The target is RutC family protein PM1466: MTKVIHTDNAPAAIGPYVQAVDLGNMLLTSGQIPVNPKTGEVPADIVAQARQSLENVKAIVEQAGLQVANIVKTTVFVKDLNDFAAVNAEYERFFKENNHPSFPARSCVEVARLPKDVGIEIEAIAVKA

The starting antibody Fv, with VH and VL each numbered sequentially: VH: EVQLVESGGGLVKPGGSLRLSCAASGFTFSDYWMHWVRQTPEKRLEWVATIRRDGSEKYFPDSVKGRFTISRDNAKNSLYLQMNSLRAEDTAVYYCARQLKFSFWYPGNALDVWGQGTTVTVSS VL: DIVMTQTPLSLSVTPGQPASISCKSSQRPEYEYLNKYFNWYLQKPGQSPQLLIYYISVRASGVPDRFSGSGSGTDFTLKISRVEAEDVGVYYCMQLVFYTATFGGGTKVEIK

Backbone model:
């Protein structure tokens, strides 16, 4: 059965979507822009934005009873692919710090514009082992 | 043909100011990150400034931070360097340079097009 | 701050002979793939610098295959298999990681 996931530790939905849908053995998160759920602020720096988006994904995944290690796919939307090196460095640090056994499969694409004019948005798919 | 042409160099006294321009042609200027790099009389190359393709963020080494400002006008295909509080060590040939676009296979950060340079001399 | 140290400072090479230029970075990057943002430039006499090699080993457009780049960790090498008269000039290594660039001190190559 499909279950809606909600946590106050990630930005609330601001439109007709949910933070994640749990299909039983698979979790699909919404795209997470780098809004701090406590302050409502977006970091100015792209590296800090990457971290915040990943922490928002983590909070949602954990609310569903899973861990970062259960993430099998990410899609990374960036405003400028010249940020690739900086985003990759922070992305790798995040998954290593969270004991991911390897890395998720990933798409990284450049987009014309993101909500709130942020530099990055990340969505994830997680599965129960 | 892809070209970058710098102008605005000259002789200036310490403490003075100078504004360099770089005219771009032969490519879609607004798609590219741009840089200023200087070459000292000792032939050392020193990075001076970086600006994102939309101008939203700018980056500087500590040696010029607070004294130099980089800007761009994408409608005029132009890059600028405003240099204030100039010092003798700022004497150099100043190049504008284009950063190579992201490549799926080789996402390297390289400066693939350079202008001819404009000379700035800071001397009493 | 990262310092890029080139050796030798100058080379005098007989035409047709090989040449090798070393560049060492003062810091190993946090992750090995960050080493890939390593480039070589050639400044011929009276000209501006021109991109020779990027991504450690990828030749820029129009660069002859006698030029090759390699490296890992903090150690990077440019090789010219057979030096020609048109190869004279100053060679610079450069690393552009994130938003800042650091250049080596240069290596002058001359024909003897």
């Amino acid at each position: 059965m499909t279950k809606v996931i909600h946590t106050d530790n990630a930005p609330a939905a601001i439109g007709p979507y949910v933070q994640a849908v749990d299909l039983g053995n698979m979790l699909l998160t919404s795209g997470q822009i780098p809004v701090n759920p406590k302050t409502g602020e977006v970091p100015a720096d792209i590296v800090a934005q990457a971290r915040q988006s990943l922490e928002n994904v983590k909070a949602i995944v954990e609310q569903a009873g899973l861990q970062v290690a259960n993430i099998v796919k990410t899609t990374v939307f960036v405003k400028d692919l010249n940020d690739f090196a900086a985003v990759n460095a922070e992305y790798e640090r995040f998954f290593k710090e969270n004991n991911h056994p390897s890395f998720p499969a990933r798409s990284c694409v450049e987009v014309a514009r993101l909500p709130k004019d942020v530099g990055i948005e990340i969505e994830a798919i997680a599965v129960k082992a | 043909e892809v070209q970058l042409v710098e102008s605005g160099g000259g002789l200036v006294k310490p403490g003075g100011s100078l504004r360099l321009s770089c005219a771009a042609s032969g490519f879609t200027f607004s798609d590219y990150w741009m840089h200023w790099v200087r070459q000292t009389p000792e032939k050392r190359l020193e990075w001076v400034a970086t600006i994102r393709r939309d101008g939203s963020e700018k980056y500087f080494p500590d040696s010029v931070k607070g004294r130099f400002t980089i800007s761009r006008d994408n409608a005029k295909n132009s890059l600028y360097l405003q240099m204030n509080s100039l010092r003798a060590e700022d004497t150099a040939v100043y190049y504008c340079a284009r950063q190579l676009k992201f490549s799926f296979w080789y996402p390297g950060n390289a400066l693939d097009v350079w202008g001819q340079g404009t000379t700035v001399t800071v001397s009493s | 701050d990262i310092v890029m140290t080139q050796t030798p400072l100058s080379l005098s090479v007989t035409p047709g002979q090989p040449a090798s230029i070393s560049c060492k970075s003062s810091q190993r990057p946090e992750y090995e793939y960050l080493n890939k943002y390593f480039n070589w430039y050639l400044q011929k006499p009276g000209q501006s610098p021109q991109l020779l090699i990027y991504y450690i080993s990828v030749r820029a457009s129009g660069v002859p295959d006698r030029f090759s780049g390699s490296g890992s960790g903090t150690d990077f090498t440019l090789k010219i298999s057979r030096v020609e008269a048109e190869d004279v000039g100053v060679y610079y290594c450069m690393q552009l990681v994130f938003y800042t660039a650091t250049f080596g001190g240069g290596t002058k190559v001359e024909i003897k």

Every structure and binding outcome here comes from prediction, and none from measurement.

## Step 1: VL 31 and 99

VL takes two substitutions, Y to W at position 31 and Y to H at position 99. Y31 lies against the target's helical residues A89, E92 and R93, while Y99 contacts target I46 and A86 and hydrogen-bonds to D83. The variant is predicted to bind worse, so the starting design remains the template, the best design so far. No reliable pose emerges, and neither substitution can be blamed alone.

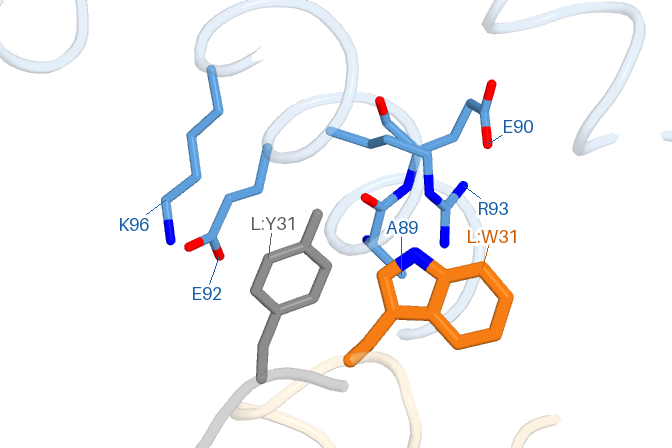
Y to W at VL position 31, overlaid on the template's pose, with the old side chain gray, the new one orange and target residues including A89, E92 and R93 blue. In every panel, a dashed line is a polar contact in that particular model; some don't hold up in repeat predictions, and the text doesn't count them.

## Step 2: VH 102

The substitution is F to I at position 102 of VH, where the CDR-H3 ring rests on target L81 and F84. Predicted affinity is lower, and the template stays. The new contacts are uncertain, but isoleucine is also hydrophobic, so this patch probably needs the reach or flat face of a ring.

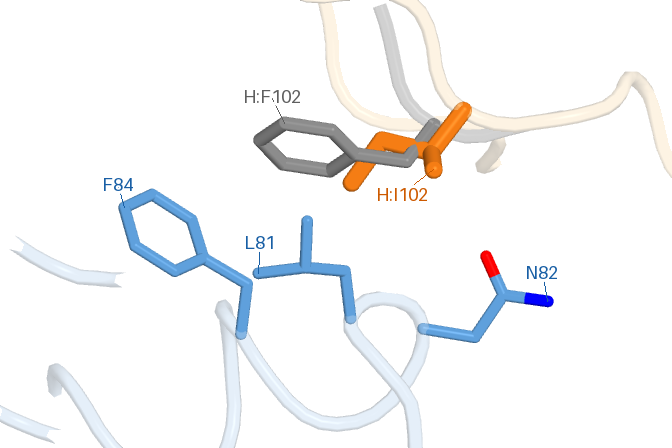
F to I at VH position 102, beside target L81, N82 and F84.

## Step 3: VL 99

In CDR-L3, Y to S at position 99 replaces a residue that touches target I46, D83 and A86 and hydrogen-bonds to D83. The modelled interface deteriorates, and the template is kept. Serine makes no lasting contact, apparently being too short to deliver its hydroxyl. VL F98 also loses target A85, although VL L34 picks up target A89.

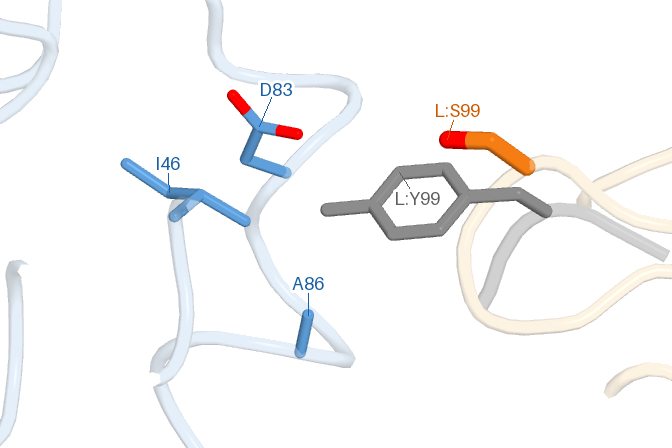
Y to S at VL position 99, beside target I46, D83 and A86.

## Step 4: VH 108 and VL 31

This step pairs G to D at position 108 of VH with Y to F at position 31 of VL. G108 has no stable contact; Y31 lies along target A89, E92 and R93 and hydrogen-bonds to the R93 backbone. Predicted affinity is higher, and this becomes the template.

VL F31 keeps the packing without the hydrogen bond, suggesting that the hydroxyl is dispensable. VH D108 does not engage the target. These contacts neither explain the gain nor show which substitution supplies it.

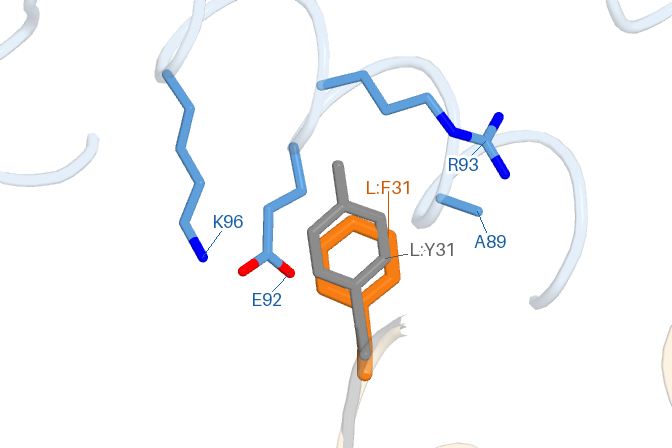
Y to F at VL position 31, beside target A89, E92, R93 and K96.

## Step 5: VH 33

Next is W to P at position 33 of VH. This CDR-H1 tryptophan sits against target loop residues D80 and N82 and hydrogen-bonds to D80. The variant is predicted to bind far worse and is dropped. It cannot be placed reliably, but proline lacks both the broad ring and its hydrogen-bond donor, and may also distort the backbone.

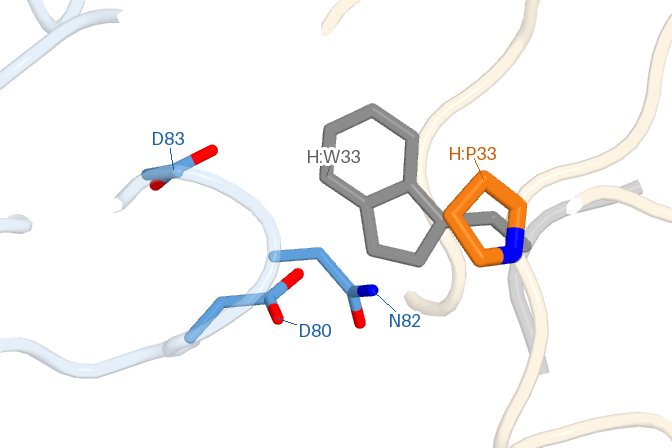
W to P at VH position 33, beside target D80, N82 and D83.

## Step 6: VH 52 and 104

VH receives R to H at position 52 and F to Y at position 104. R52 forms a salt bridge with target D83, and F104 touches target F84. The modelled interface deteriorates sharply, so the template stands. With no dependable pose, a plausible explanation is that histidine, shorter and mostly neutral, cannot sustain the salt bridge, though this step does not separate the two substitutions.

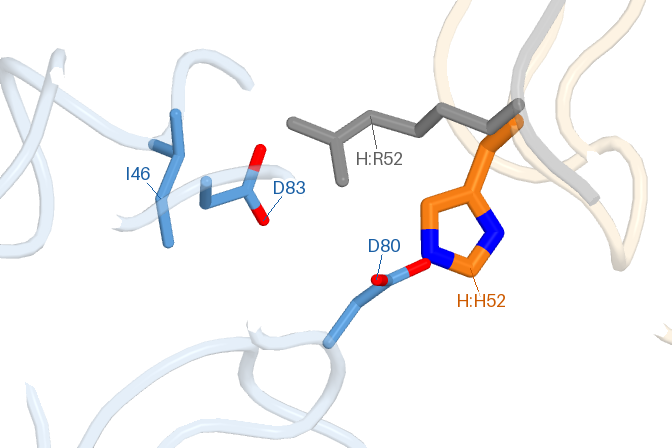
R to H at VH position 52, beside target I46, D80 and D83.

## Step 7: VH 53 and 100, VL 34

The substitutions are R to Y at position 53 and L to W at position 100 of VH, plus L to G at position 34 of VL. R53 forms salt bridges with target D80 and E110 and hydrogen-bonds to the K79 backbone. L100 grazes target N82, and L34 rests on target A85.

Predicted affinity is much lower, and none is kept. The binding arrangement is unresolved. Removing a positive charge between two acidic residues is a likely cost, but tryptophan's bulk or glycine's flexibility could contribute.

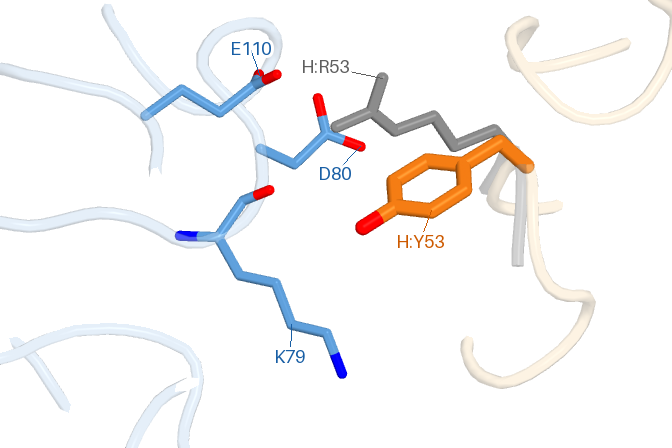
R to Y at VH position 53, overlaid on the template's pose, with target K79, D80 and E110.

## Step 8: VL 33

In CDR-L1 the substitution is Y to W at position 33. The template's tyrosine contacts target N88 and hydrogen-bonds to its backbone. The modelled interface improves, giving a new template.

Tryptophan spreads across target A85, N88 and A89 and hydrogen-bonds to E92, while VL Y99 gains contact with target I46. Small alanines leave room on a helix for a broad ring, so the indole probably benefits from covering more surface while offering its NH to the glutamate.

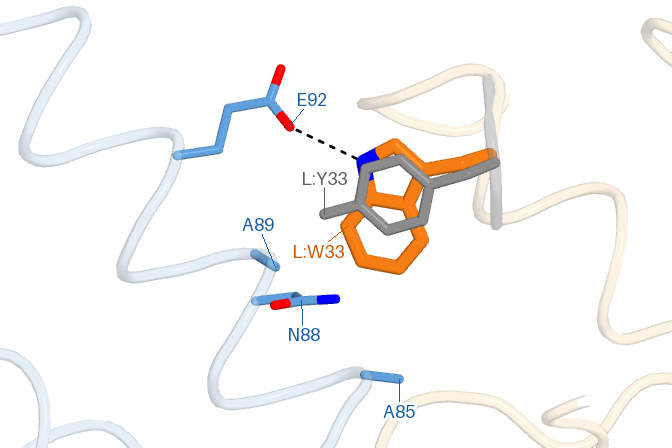
Y to W at VL position 33, beside target A85, N88, A89 and E92.

## Step 9: VH 104

F to Y at position 104 of VH now comes alone. In this template, F104 has no persistent target contact. Predicted affinity is essentially unchanged, and the template stays. Tyrosine likewise finds no partner, and a new salt bridge between VH D54 and target K79 brings no evident benefit. This tolerance points toward the loss of VH R52 as the trouble in step 6, although the template has since changed.

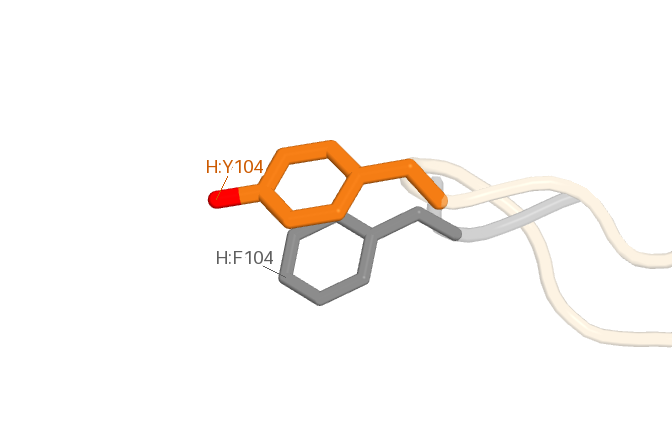
F to Y at VH position 104, with no target residue near enough to draw.

## Step 10: VH 53 and VL 33

R to E at position 53 of VH accompanies W to V at position 33 of VL. R53 pairs with target D80 and E110, while W33 covers target A85, N88 and A89 and bonds to E92. The variant is predicted to bind much worse and is set aside. Its pose is uncertain, but both changes look costly: glutamate would face like charges, and valine has neither the indole's area nor its donor.

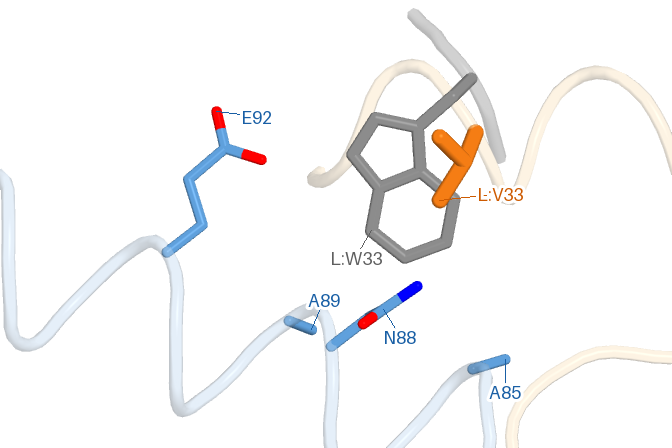
W to V at VL position 33, overlaid on the template's pose, with target A85, N88, A89 and E92.

## Step 11: VL 33 and 56

VL takes W to Y at position 33 and I to L at position 56. W33 spans the target helix from A85 to E92, whereas I56, in CDR-L2, has no regular contact. Predicted affinity is far lower, and the template holds.

VL Y33 touches target N88 and bonds to the A89 backbone, but the A85 packing and E92 hydrogen bond are gone. VL L56 stays out of contact, and VH P107 gains target F84. Together with step 8, this suggests that losing the indole is the main cost, though an indirect effect of L56 is possible.

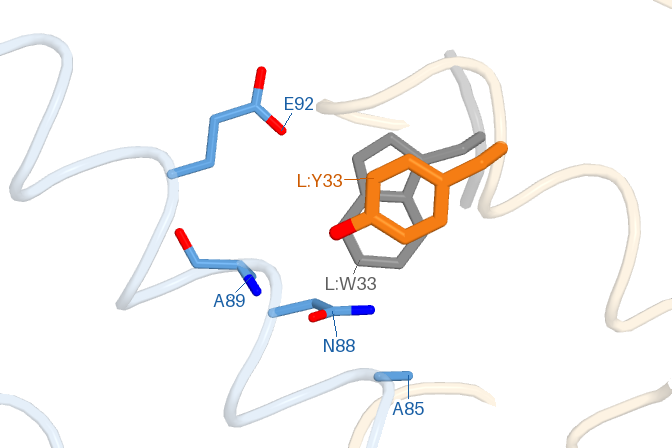
W to Y at VL position 33, beside target A85, N88, A89 and E92.

## Step 12: VH 100 and 110, VL 98

Here VH has L to R at position 100 and A to G at position 110, and VL has F to L at position 98. L100 just brushes target N82, A110 has no stable contact, and F98 covers target A85, A86 and A89. The variant is predicted to bind about as well, and the template is retained.

VH R100 still only brushes N82, and VH G110 adds no contact. VL L98 keeps A85 and A86 but loses A89, so a smaller hydrophobic residue seems adequate in this combination.

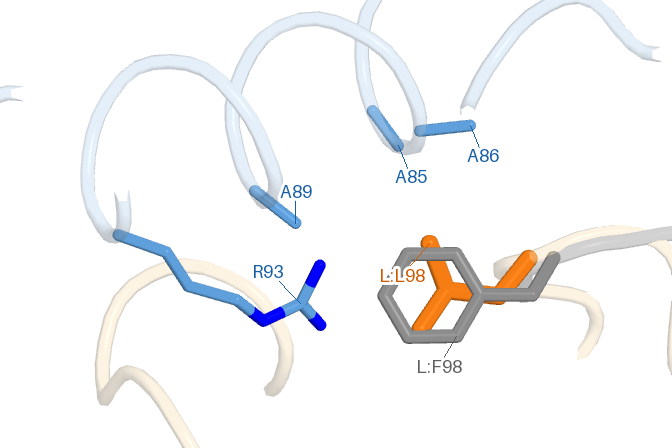
F to L at VL position 98, beside target A85, A86, A89 and R93.

## Step 13: VL 30, 98 and 99

The VL substitutions are E to L at position 30, F to L at position 98 and Y to F at position 99. E30 forms a salt bridge with target R93, and F98 covers target A85, A86 and A89. Y99 touches target I46 and A86 and hydrogen-bonds to D83. The modelled interface deteriorates greatly, and nothing carries forward.

L30 scarcely reaches R93, L98 holds only A86, and F99 keeps its packing but cannot bond to D83. Since VL L98 is tolerated in step 12, the lost polar interactions are the likelier cause, in unknown proportions.

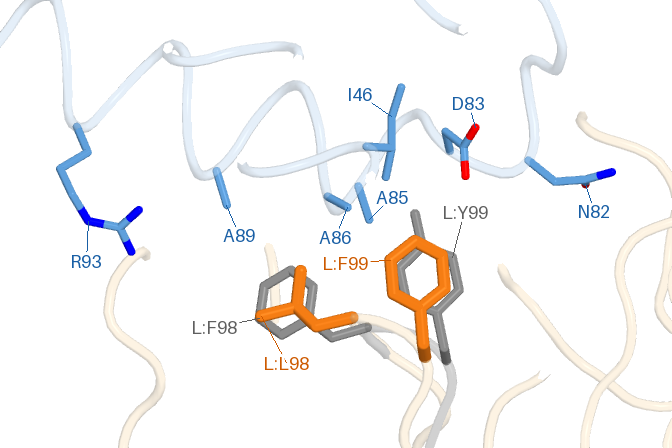
Y to F at VL position 99 and F to L at VL position 98, with target residues including I46, D83, A85, A86 and A89.

## Step 14: VH 100 and VL 33

L to Q at position 100 of VH is combined with W to K at position 33 of VL. L100 has only glancing contact with target N82, while W33 lies on the target helix and bonds to E92. Predicted affinity is much lower, leaving the template in place. No trustworthy pose results. Lysine could in principle pair with E92, but its flexible chain probably cannot replace the ring's packing; a contribution from VH Q100 cannot be excluded.

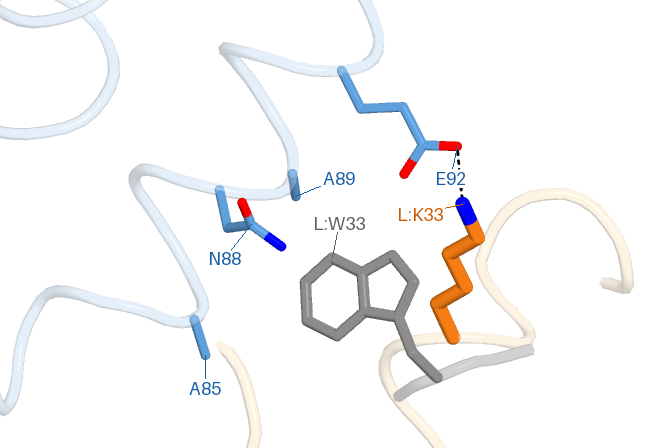
W to K at VL position 33, beside target A85, N88, A89 and E92.

## Step 15: VH 57 and 58, VL 101

VH takes E to Q at position 57 and K to Q at position 58, and VL takes A to Y at position 101. E57 skims target A44, and the other two have no lasting contact. The variant is predicted to bind better and becomes the template.

The new side chains engage the target no more than the old ones. Elsewhere, VH W33 gains target D83, VH F102 gains target N82 and VH P107 gains target F84, while VL Y99 loses target I46. The loops may settle differently, but no single substitution can be credited.

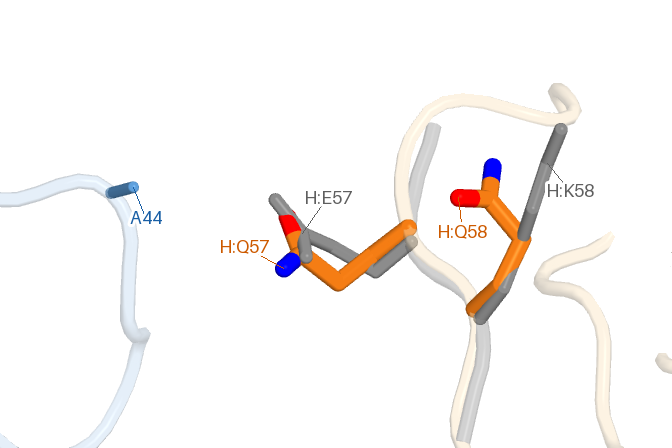
E to Q at VH position 57 and K to Q at VH position 58, with target A44.

## Step 16: VH 54, 102 and 104

The VH substitutions are D to K at position 54, F to I at position 102 and F to W at position 104. D54 lightly touches target K79, F102 lies on target L81, N82 and F84, and F104 meets target L81. The modelled interface deteriorates, so the template stays.

I102 retains only L81, and neither K54 nor W104 holds a contact. The shrunken packing fits step 2, although repulsion between the new lysine and target K79 might also matter.

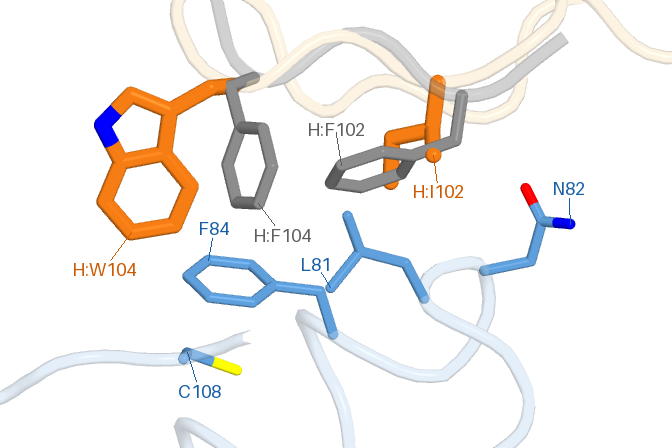
F to I at VH position 102 and F to W at VH position 104, with target L81, N82, F84 and C108.

## Step 17: VH 52 and 102

VH receives R to Y at position 52 and F to L at position 102. R52 makes the salt bridge to target D83, and F102 contacts target L81, N82 and F84. Predicted affinity is far lower, and the template is unchanged.

Y52 touches and hydrogen-bonds to D83 but carries no charge, while L102, like isoleucine, reaches only L81. Losing both the charge pair and the aromatic packing probably accounts for the drop.

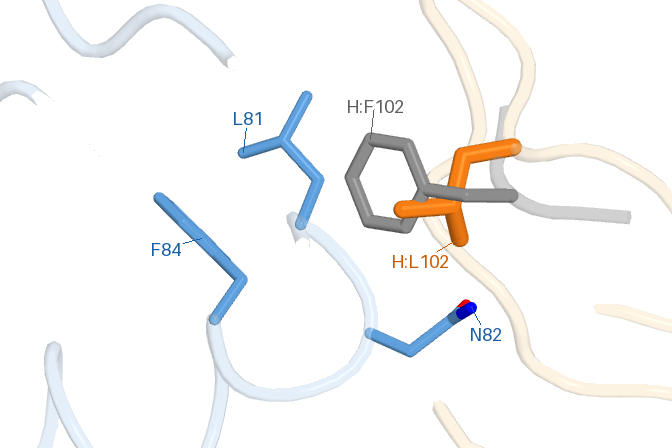
F to L at VH position 102, beside target L81, N82 and F84.

## The resulting design

The best design overall is the template from step 15: VH: EVQLVESGGGLVKPGGSLRLSCAASGFTFSDYWMHWVRQTPEKRLEWVATIRRDGSQQYFPDSVKGRFTISRDNAKNSLYLQMNSLRAEDTAVYYCARQLKFSFWYPDNALDVWGQGTTVTVSS VL: DIVMTQTPLSLSVTPGQPASISCKSSQRPEFEWLNKYFNWYLQKPGQSPQLLIYYISVRASGVPDRFSGSGSGTDFTLKISRVEAEDVGVYYCMQLVFYTYTFGGGTKVEIK

Its VH carries E to Q at position 57, K to Q at position 58 and G to D at position 108. Its VL carries Y to F at position 31, Y to W at position 33 and A to Y at position 101. It is predicted to bind far better than the start, with a confidently modelled interface.

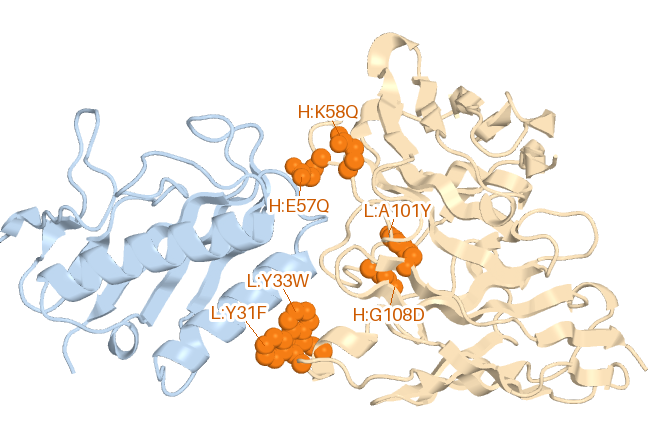
The whole final complex, with the target pale blue, the binder pale orange and side chains that differ from the start as orange spheres.

## What this target wants

Against the target's acidic D80, D83 and E110, the predictions favor arginines at VH 52 and 53 and tryptophan at VH 33, although the arginines are tested only in combinations. The neighboring hydrophobic patch, target L81 and F84, favors phenylalanine at VH 102.

Along the target helix from A85 to R93, the predictions favor rings with well-placed polar groups. Tryptophan at VL 33 is the only gain traced to a single substitution. Phenylalanine suffices at VL 31, and VL 98 appears to accept phenylalanine or leucine. Tyrosine at VL 99 supplies both packing and a bond to target D83, and glutamate at VL 30 is probably worth keeping opposite target R93.

The models argue against removing or reversing the VH arginines' charges, placing proline at VH 33, or trading the rings at VH 102, VL 33 and VL 99 for small or aliphatic side chains. Positions with little direct contact offer more room for change, provided these central interactions survive.